The target is a nonstructural protein from an unclassified member of the Microviridae, and the sequence shown may be only one domain of it.

Target sequence: MKHAVFSVRDTCVGSFLLPMFFQNGAAAVRALGDAVNRPDKDNNFHQHPEHYQLYRVGDFDDETGMLESQVPEFLVDCQSLVR

Starting antibody, heavy and light variable domains, each numbered sequentially from its first residue: VH: QVQLQESGPGLVKPSETLSLTCTVSGGSISSGDYIWGWIRQPPGKGLEWIGSIYNIRRTNYNPSLKSRVTISVDTSKNQFSLKMNSMTAADTAVYYCARDPDEDEVEYYFYADLQFLYWGQGTLVTVSS VL: QSALTQPPSVSGAPGQRVAISCTGSSANIGKDNYVHWYQQLPRTAPKLLIYGNDKRLSGVPDRFSGSQSGTSASLVITGLQPEDEADYFCQSFIINKQHAVFGTGTKVTVL

Everything below, structures and outcomes alike, is computed by a structure prediction model, and no experiment has checked any of it.

The first step pairs two heavy-chain substitutions, D33→E + E103→Q. With them, the binder likely ranks below the starting design, which stays the current lead. D33, in CDR-H1, and E103, in CDR-H3, both form salt bridges with target R83 in the lead. The model gives no trustworthy placement for the altered pair, so their new contacts can't be read. Q103 has no charge to offer an arginine, which may contribute, while E33 keeps its charge. The two effects can't be separated.

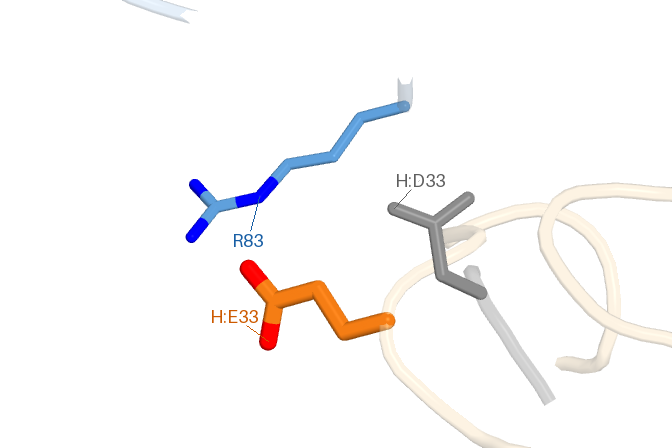
Heavy D33→E beside target R83, with the old side chain in gray, the new one in orange and the target in blue. Throughout, dashed lines are the polar contacts of just the one model drawn; only those that persist from model to model count as bonds in the text.

The next step combines heavy R57→H with light D32→S. Predicted verdict: loss, so neither is carried forward. Heavy R57, in CDR-H2, only grazes target R83. Light D32, in CDR-L1, does far more: its side chain hydrogen-bonds to the backbone of G25 and forms a salt bridge with R56, while its own backbone pairs with that of A26. It also sits near the like-charged E73. The new pose is too uncertain to interpret, but serine cannot replace the charge facing R56, a plausible part of the cost.

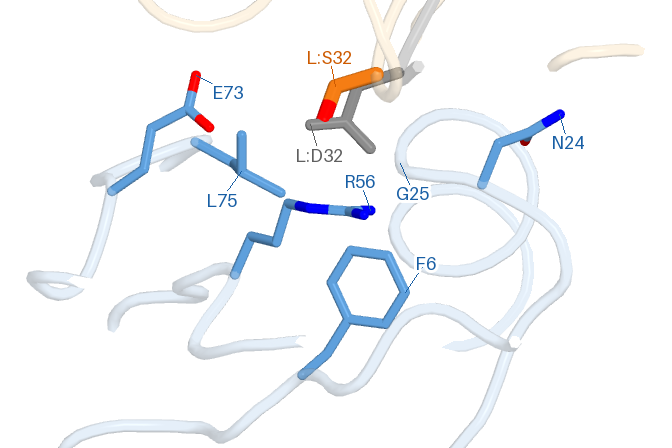
Light D32→S, drawn with target residues F6, N24, G25, R56, E73 and L75.

Two CDR-H3 substitutions on the heavy chain follow, E107→M + Y111→W. Our calculations indicate that together they disfavor complex formation with the target, and the current lead stands. E107 makes little more than glancing contact with target R30, whereas Y111 packs against S80 and L81. Tryptophan is still aromatic but bulkier, and it lacks tyrosine's hydroxyl; either difference could matter. With no reliable pose for the variant, the contacts don't settle which substitution hurts.

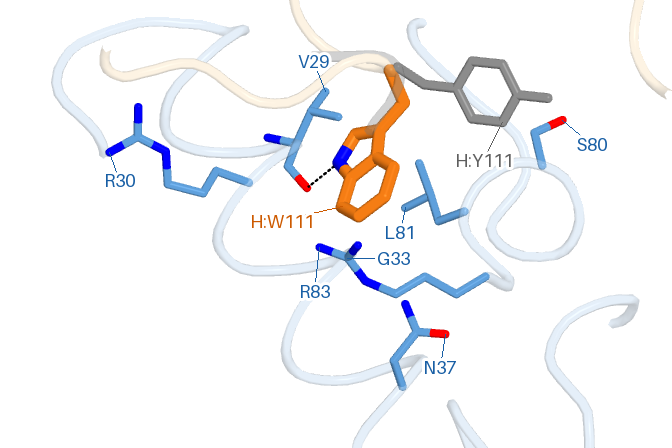
Heavy Y111→W, drawn with target residues V29, R30, G33, N37, S80, L81 and R83.

Heavy I56→G + light N96→S: predicted binding improves greatly over the current lead, and both substitutions are carried forward. Heavy I56, in CDR-H2, has no steady target contact before or after. Light N96, in CDR-L3, starts with its side chain hydrogen-bonded to the backbone of F74 and packed on F74 and L75; S96 instead pairs backbone to backbone with L75. The smaller side chain may permit that closer pairing. Elsewhere on the heavy chain, Y54 now packs on R83, F110 packs on R30, and E103 forms a salt bridge with R30. Which substitution drives the gain is unresolved.

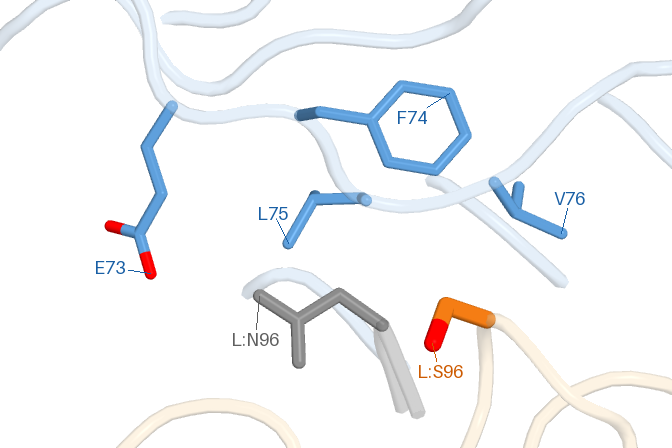
Light N96→S, drawn with target residues E73, F74, L75 and V76.

Four substitutions come together next: heavy R58→L + heavy E103→Q + light Y34→K + light S96→I. With them, the binder likely ranks far below the current lead, and all four are dropped. In that lead, the R58 side chain hydrogen-bonds to the backbone of target Q79, S80 and V82 and packs on S80. E103 holds its salt bridge with R30, light Y34 hydrogen-bonds to N24 and packs on A26, and light S96 keeps its backbone pairing with L75. Leucine cannot make the hydrogen bonds of R58, and glutamine cannot make the salt bridge of E103, so several losses may add up. No dependable variant pose exists to apportion them.

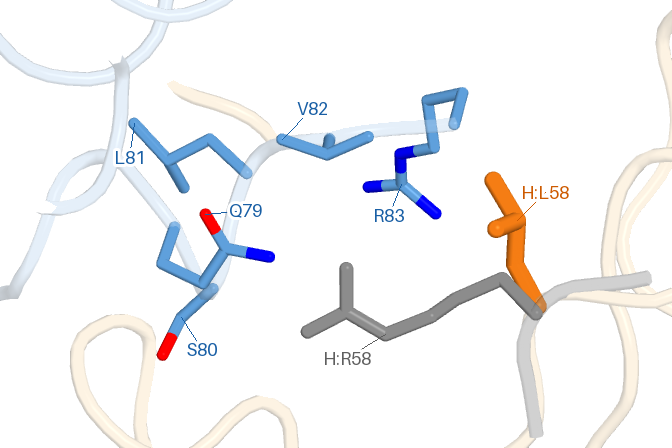
Heavy R58→L, with the variant laid onto the earlier design's pose, near target Q79, S80, L81, V82 and R83.

Now heavy R58→T + heavy Y111→W are scored. Predicted verdict: a large loss, leaving the lead unchanged. R58 has the same backbone hydrogen bonds to Q79, S80 and V82 at stake, and threonine is too short to stand in for arginine's reach. Y111 now packs on target R30, G33, D34, L81 and R83 and hydrogen-bonds to N37, a broader role than it has in the starting design. The variant's own contacts are too uncertain to read, so blame stays shared.

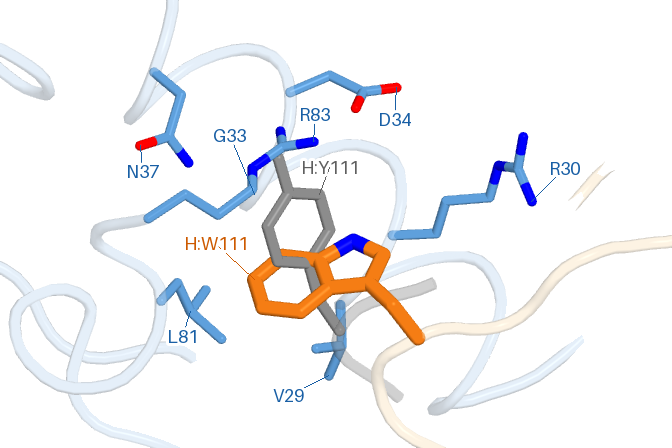
Heavy Y111→W, drawn with target residues V29, R30, G33, D34, N37, L81 and R83.

A single substitution, heavy Y111→L, tests that position alone. Our calculations indicate that it disfavors complex formation with the target, so tyrosine stays in the lead. L111 packs only on L81; the hydrogen bond to N37 and the packing on R30, G33, D34 and R83 are gone. Nearby, Y109 loses its packing on A27 and F110 its packing on R30, although the backbone of Y108 gains a hydrogen bond to R30. Leucine is greasy but has neither a ring nor a hydroxyl, which probably explains the narrower contact.

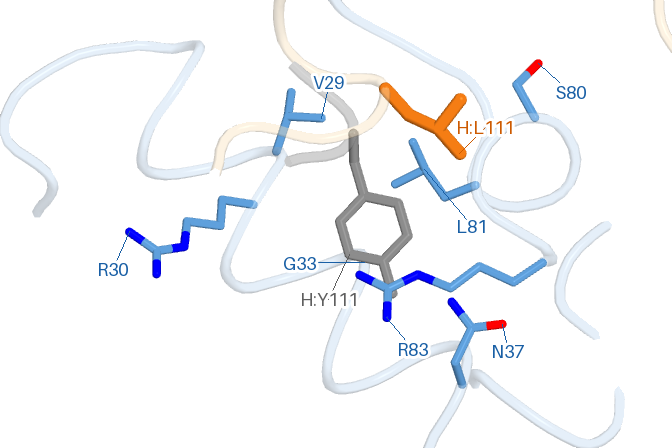
Heavy Y111→L, drawn with target residues V29, R30, G33, N37, S80, L81 and R83.

Light K31→T, alone in CDR-L1: predicted binding holds steady versus the current lead, and K31 is kept. The lysine packs on target R56 despite carrying the same charge, while T31 makes only slight contact with N24 and R56. Relief from the charge clash may roughly offset the lost packing.

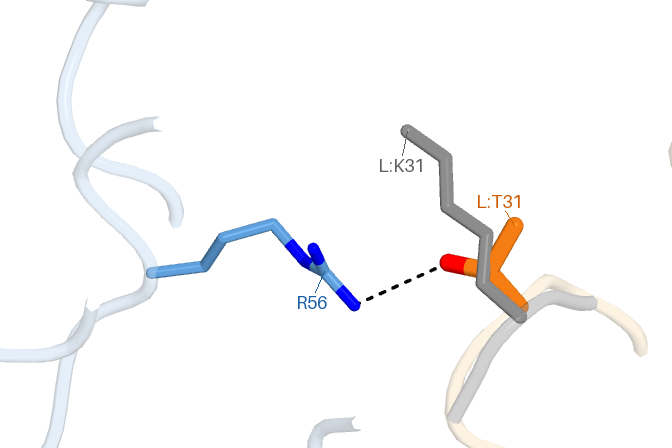
Light K31→T beside target R56.

Another lone substitution follows in CDR-H3, heavy A112→G. With it, the binder likely ranks above the current lead, and G112 is carried forward. A112 packs on target A26 and V29, and glycine gives up most of that contact. In exchange, neighboring Y111 gains packing on V29. The likeliest reading is that less bulk at 112 lets the tyrosine settle better.

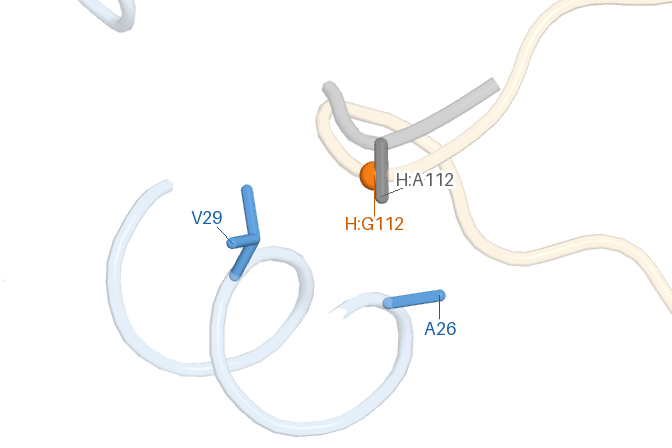
Heavy A112→G, drawn with target residues A26 and V29.

The following step joins heavy I35→V + heavy Y54→I + heavy F110→S + light K31→T. Predicted verdict: gain, and all four enter the lead. Heavy position 35, in CDR-H1, has no steady target contact either way. I54 still packs on target R83, as Y54 does, whereas S110 largely gives up F110's packing on R30. Light T31 now hydrogen-bonds to R56, replacing the like-charged lysine. The R57 side chain also gains a hydrogen bond to the backbone of R83, while R58 stops packing on R83. K31→T is neutral by itself in the earlier background, so the improvement can't be pinned on it or on any one partner.

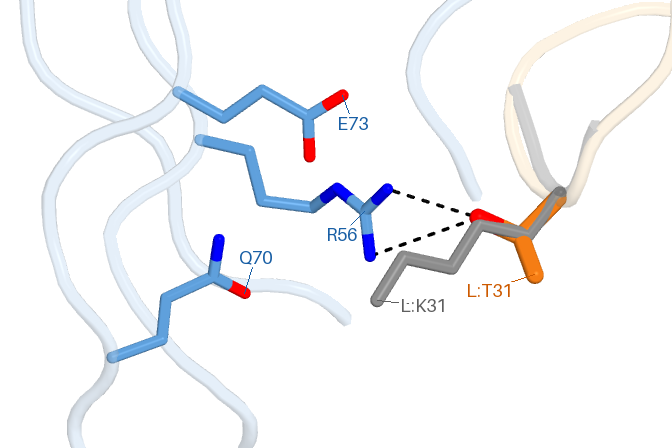
Light K31→T, drawn with target residues R56, Q70 and E73.

Heavy Y111→V + light S96→R are tried next. Our calculations indicate that the pair strongly disfavors complex formation with the target, and neither is kept. Y111 here packs on target V29, R30, G33, D34, L81 and R83 and hydrogen-bonds to N37, and light S96 pairs its backbone with L75. Valine is small, with no ring or hydroxyl to cover that surface, while R96 adds bulk and charge where a small residue sits. Either could contribute; the variant has no clear pose.

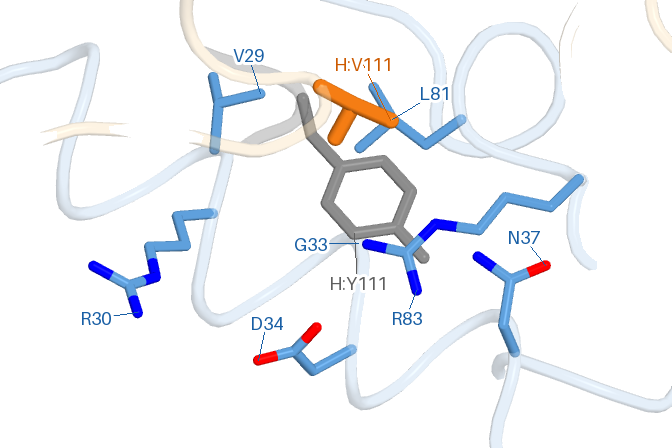
Heavy Y111→V, drawn with target residues V29, R30, G33, D34, N37, L81 and R83.

Heavy Y111→G + heavy G112→A: predicted binding deteriorates sharply versus the current lead, which remains as it is. G111 merely brushes V29 and L81, having no side chain to do tyrosine's work, while A112 regains packing on A26 and V29. The surroundings shift too. E103 moves its salt bridge from R30 to R83, D33 packs on R83 and Y109 on G33, but I54 leaves R83 and R58 loses its hydrogen bond to the backbone of Q79. The new contacts evidently don't compensate, and losing the tyrosine is the likelier main cause.

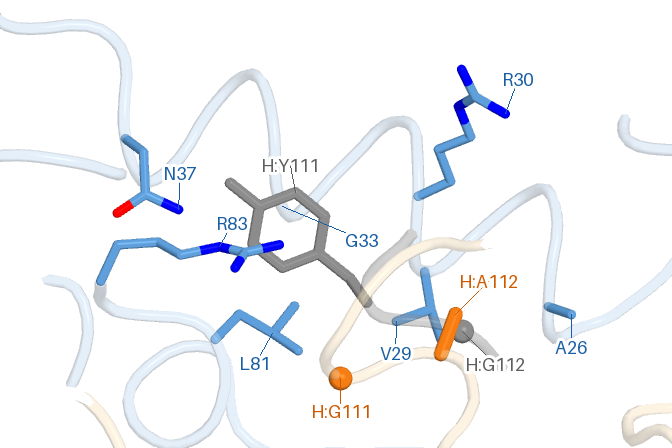
Heavy Y111→G and G112→A, drawn with target residues A26, V29, R30, G33, N37, L81 and R83.

Another set of four is heavy R57→I + heavy R58→K + heavy Y109→R + light I95→T. With it, the binder likely ranks far below the current lead, and nothing is carried forward. The R57 side chain hydrogen-bonds to the backbone of target R83, and R58 to that of Q79, S80 and V82. Y109 packs on A26, A27 and R30, and light I95 packs on V29 and V76. Isoleucine cannot make R57's hydrogen bond, and R109 would bring positive charge toward R30. Lysine keeps R58's charge, yet the group still fails in the model, without a pose that would show why.

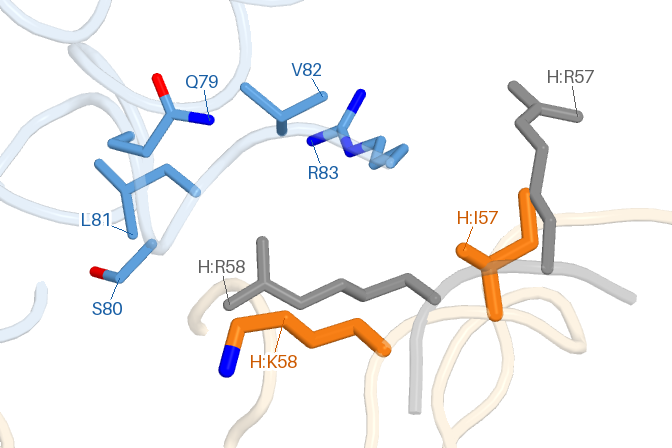
Heavy R58→K and R57→I, drawn with target residues Q79, S80, L81, V82 and R83.

One light-chain substitution in CDR-L3, Q98→A, is scored by itself. Predicted verdict: a large loss, so Q98 stays. This is surprising, because Q98 has only marginal contact with target S80 and L81. The contacts don't explain the size of the drop, and the variant's placement is too uncertain to help.

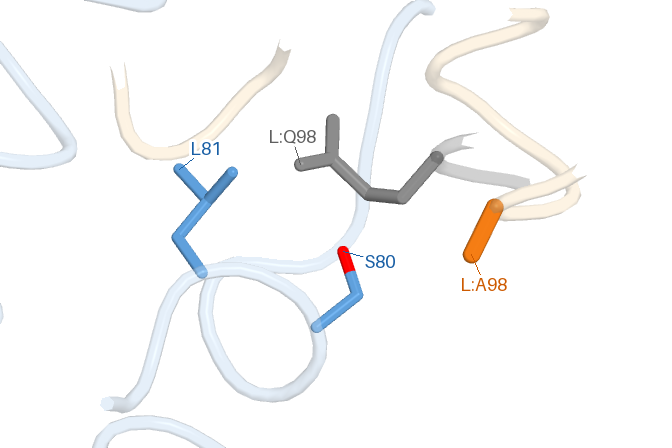
Light Q98→A, drawn with target residues S80 and L81.

Next come heavy E103→D + heavy Y109→Q + heavy G112→W + light T31→N. Our calculations indicate that the combination strongly disfavors complex formation with the target, and the lead is unchanged. E103 forms the salt bridge with R30, Y109 packs on A26, A27 and R30, and light T31 hydrogen-bonds to R56. Aspartate keeps the charge on a shorter side chain, and glutamine loses the aromatic ring. W112 puts great bulk where glycine barely meets A26, V29 and R30, which is a plausible problem, but the shares remain unknown.

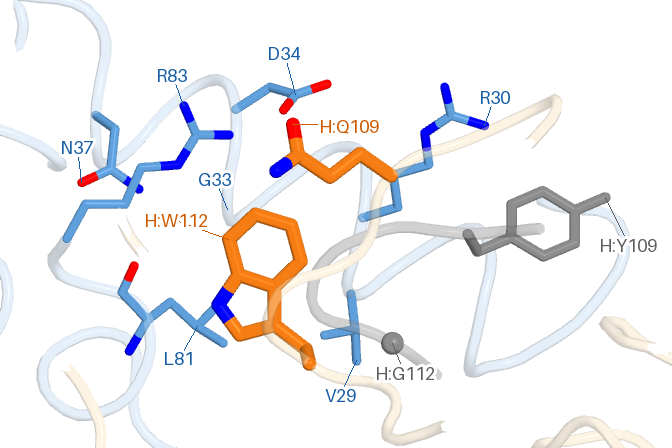
Heavy G112→W and Y109→Q, drawn with target residues V29, R30, G33, D34, N37, L81 and R83.

The overall best is therefore the design that emerges from the four-part step with I35→V, Y54→I, F110→S and K31→T, built on I56→G, N96→S and A112→G. It is predicted to rank far above the starting antibody, with moderate confidence in its modelled interface.

Final design: VH: QVQLQESGPGLVKPSETLSLTCTVSGGSISSGDYVWGWIRQPPGKGLEWIGSIINGRRTNYNPSLKSRVTISVDTSKNQFSLKMNSMTAADTAVYYCARDPDEDEVEYYSYGDLQFLYWGQGTLVTVSS VL: QSALTQPPSVSGAPGQRVAISCTGSSANIGTDNYVHWYQQLPRTAPKLLIYGNDKRLSGVPDRFSGSQSGTSASLVITGLQPEDEADYFCQSFIISKQHAVFGTGTKVTVL

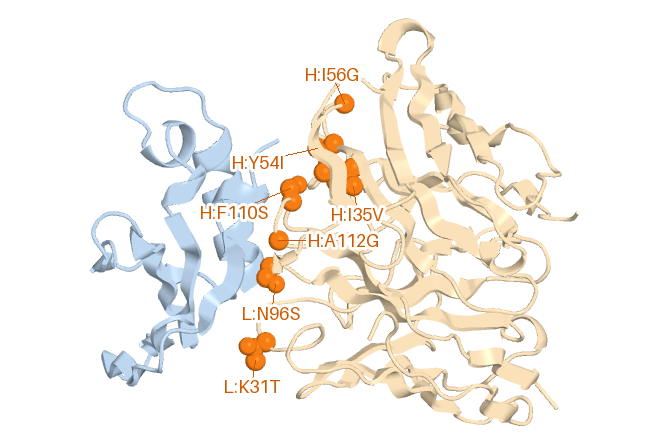
The whole final complex, with the target in pale blue, the binder in pale orange and the side chains that differ from the start as orange spheres.

What the predictions favor is a binder whose heavy chain grips the target's arginine-rich helix and its C-terminal end, while the light chain pairs with backbone and R56. Heavy 111 is the clearest position: it wants tyrosine, with both ring and hydroxyl. Leucine alone is worse there, and tryptophan, valine and glycine all appear in losing combinations. Beside it, heavy 112 favors glycine over alanine, and bulk looks risky. Heavy 58 appears to want arginine for its backbone hydrogen bonds, since leucine, threonine and even lysine sit in failed sets. Heavy 103 suits glutamate facing R30, and heavy 109 an aromatic residue rather than added positive charge, though neither is tested alone.

On the light chain, an acid at 32 answers R56, and a small residue at 96 suits the backbone pairing with L75; both lessons come from combined substitutions. Position 31 tolerates lysine or threonine. Q98 is worth keeping even though its contacts don't show why. Above all, the predictions advise against trading away charge partners or the Y111 ring, and against crowding heavy 112 or light 96.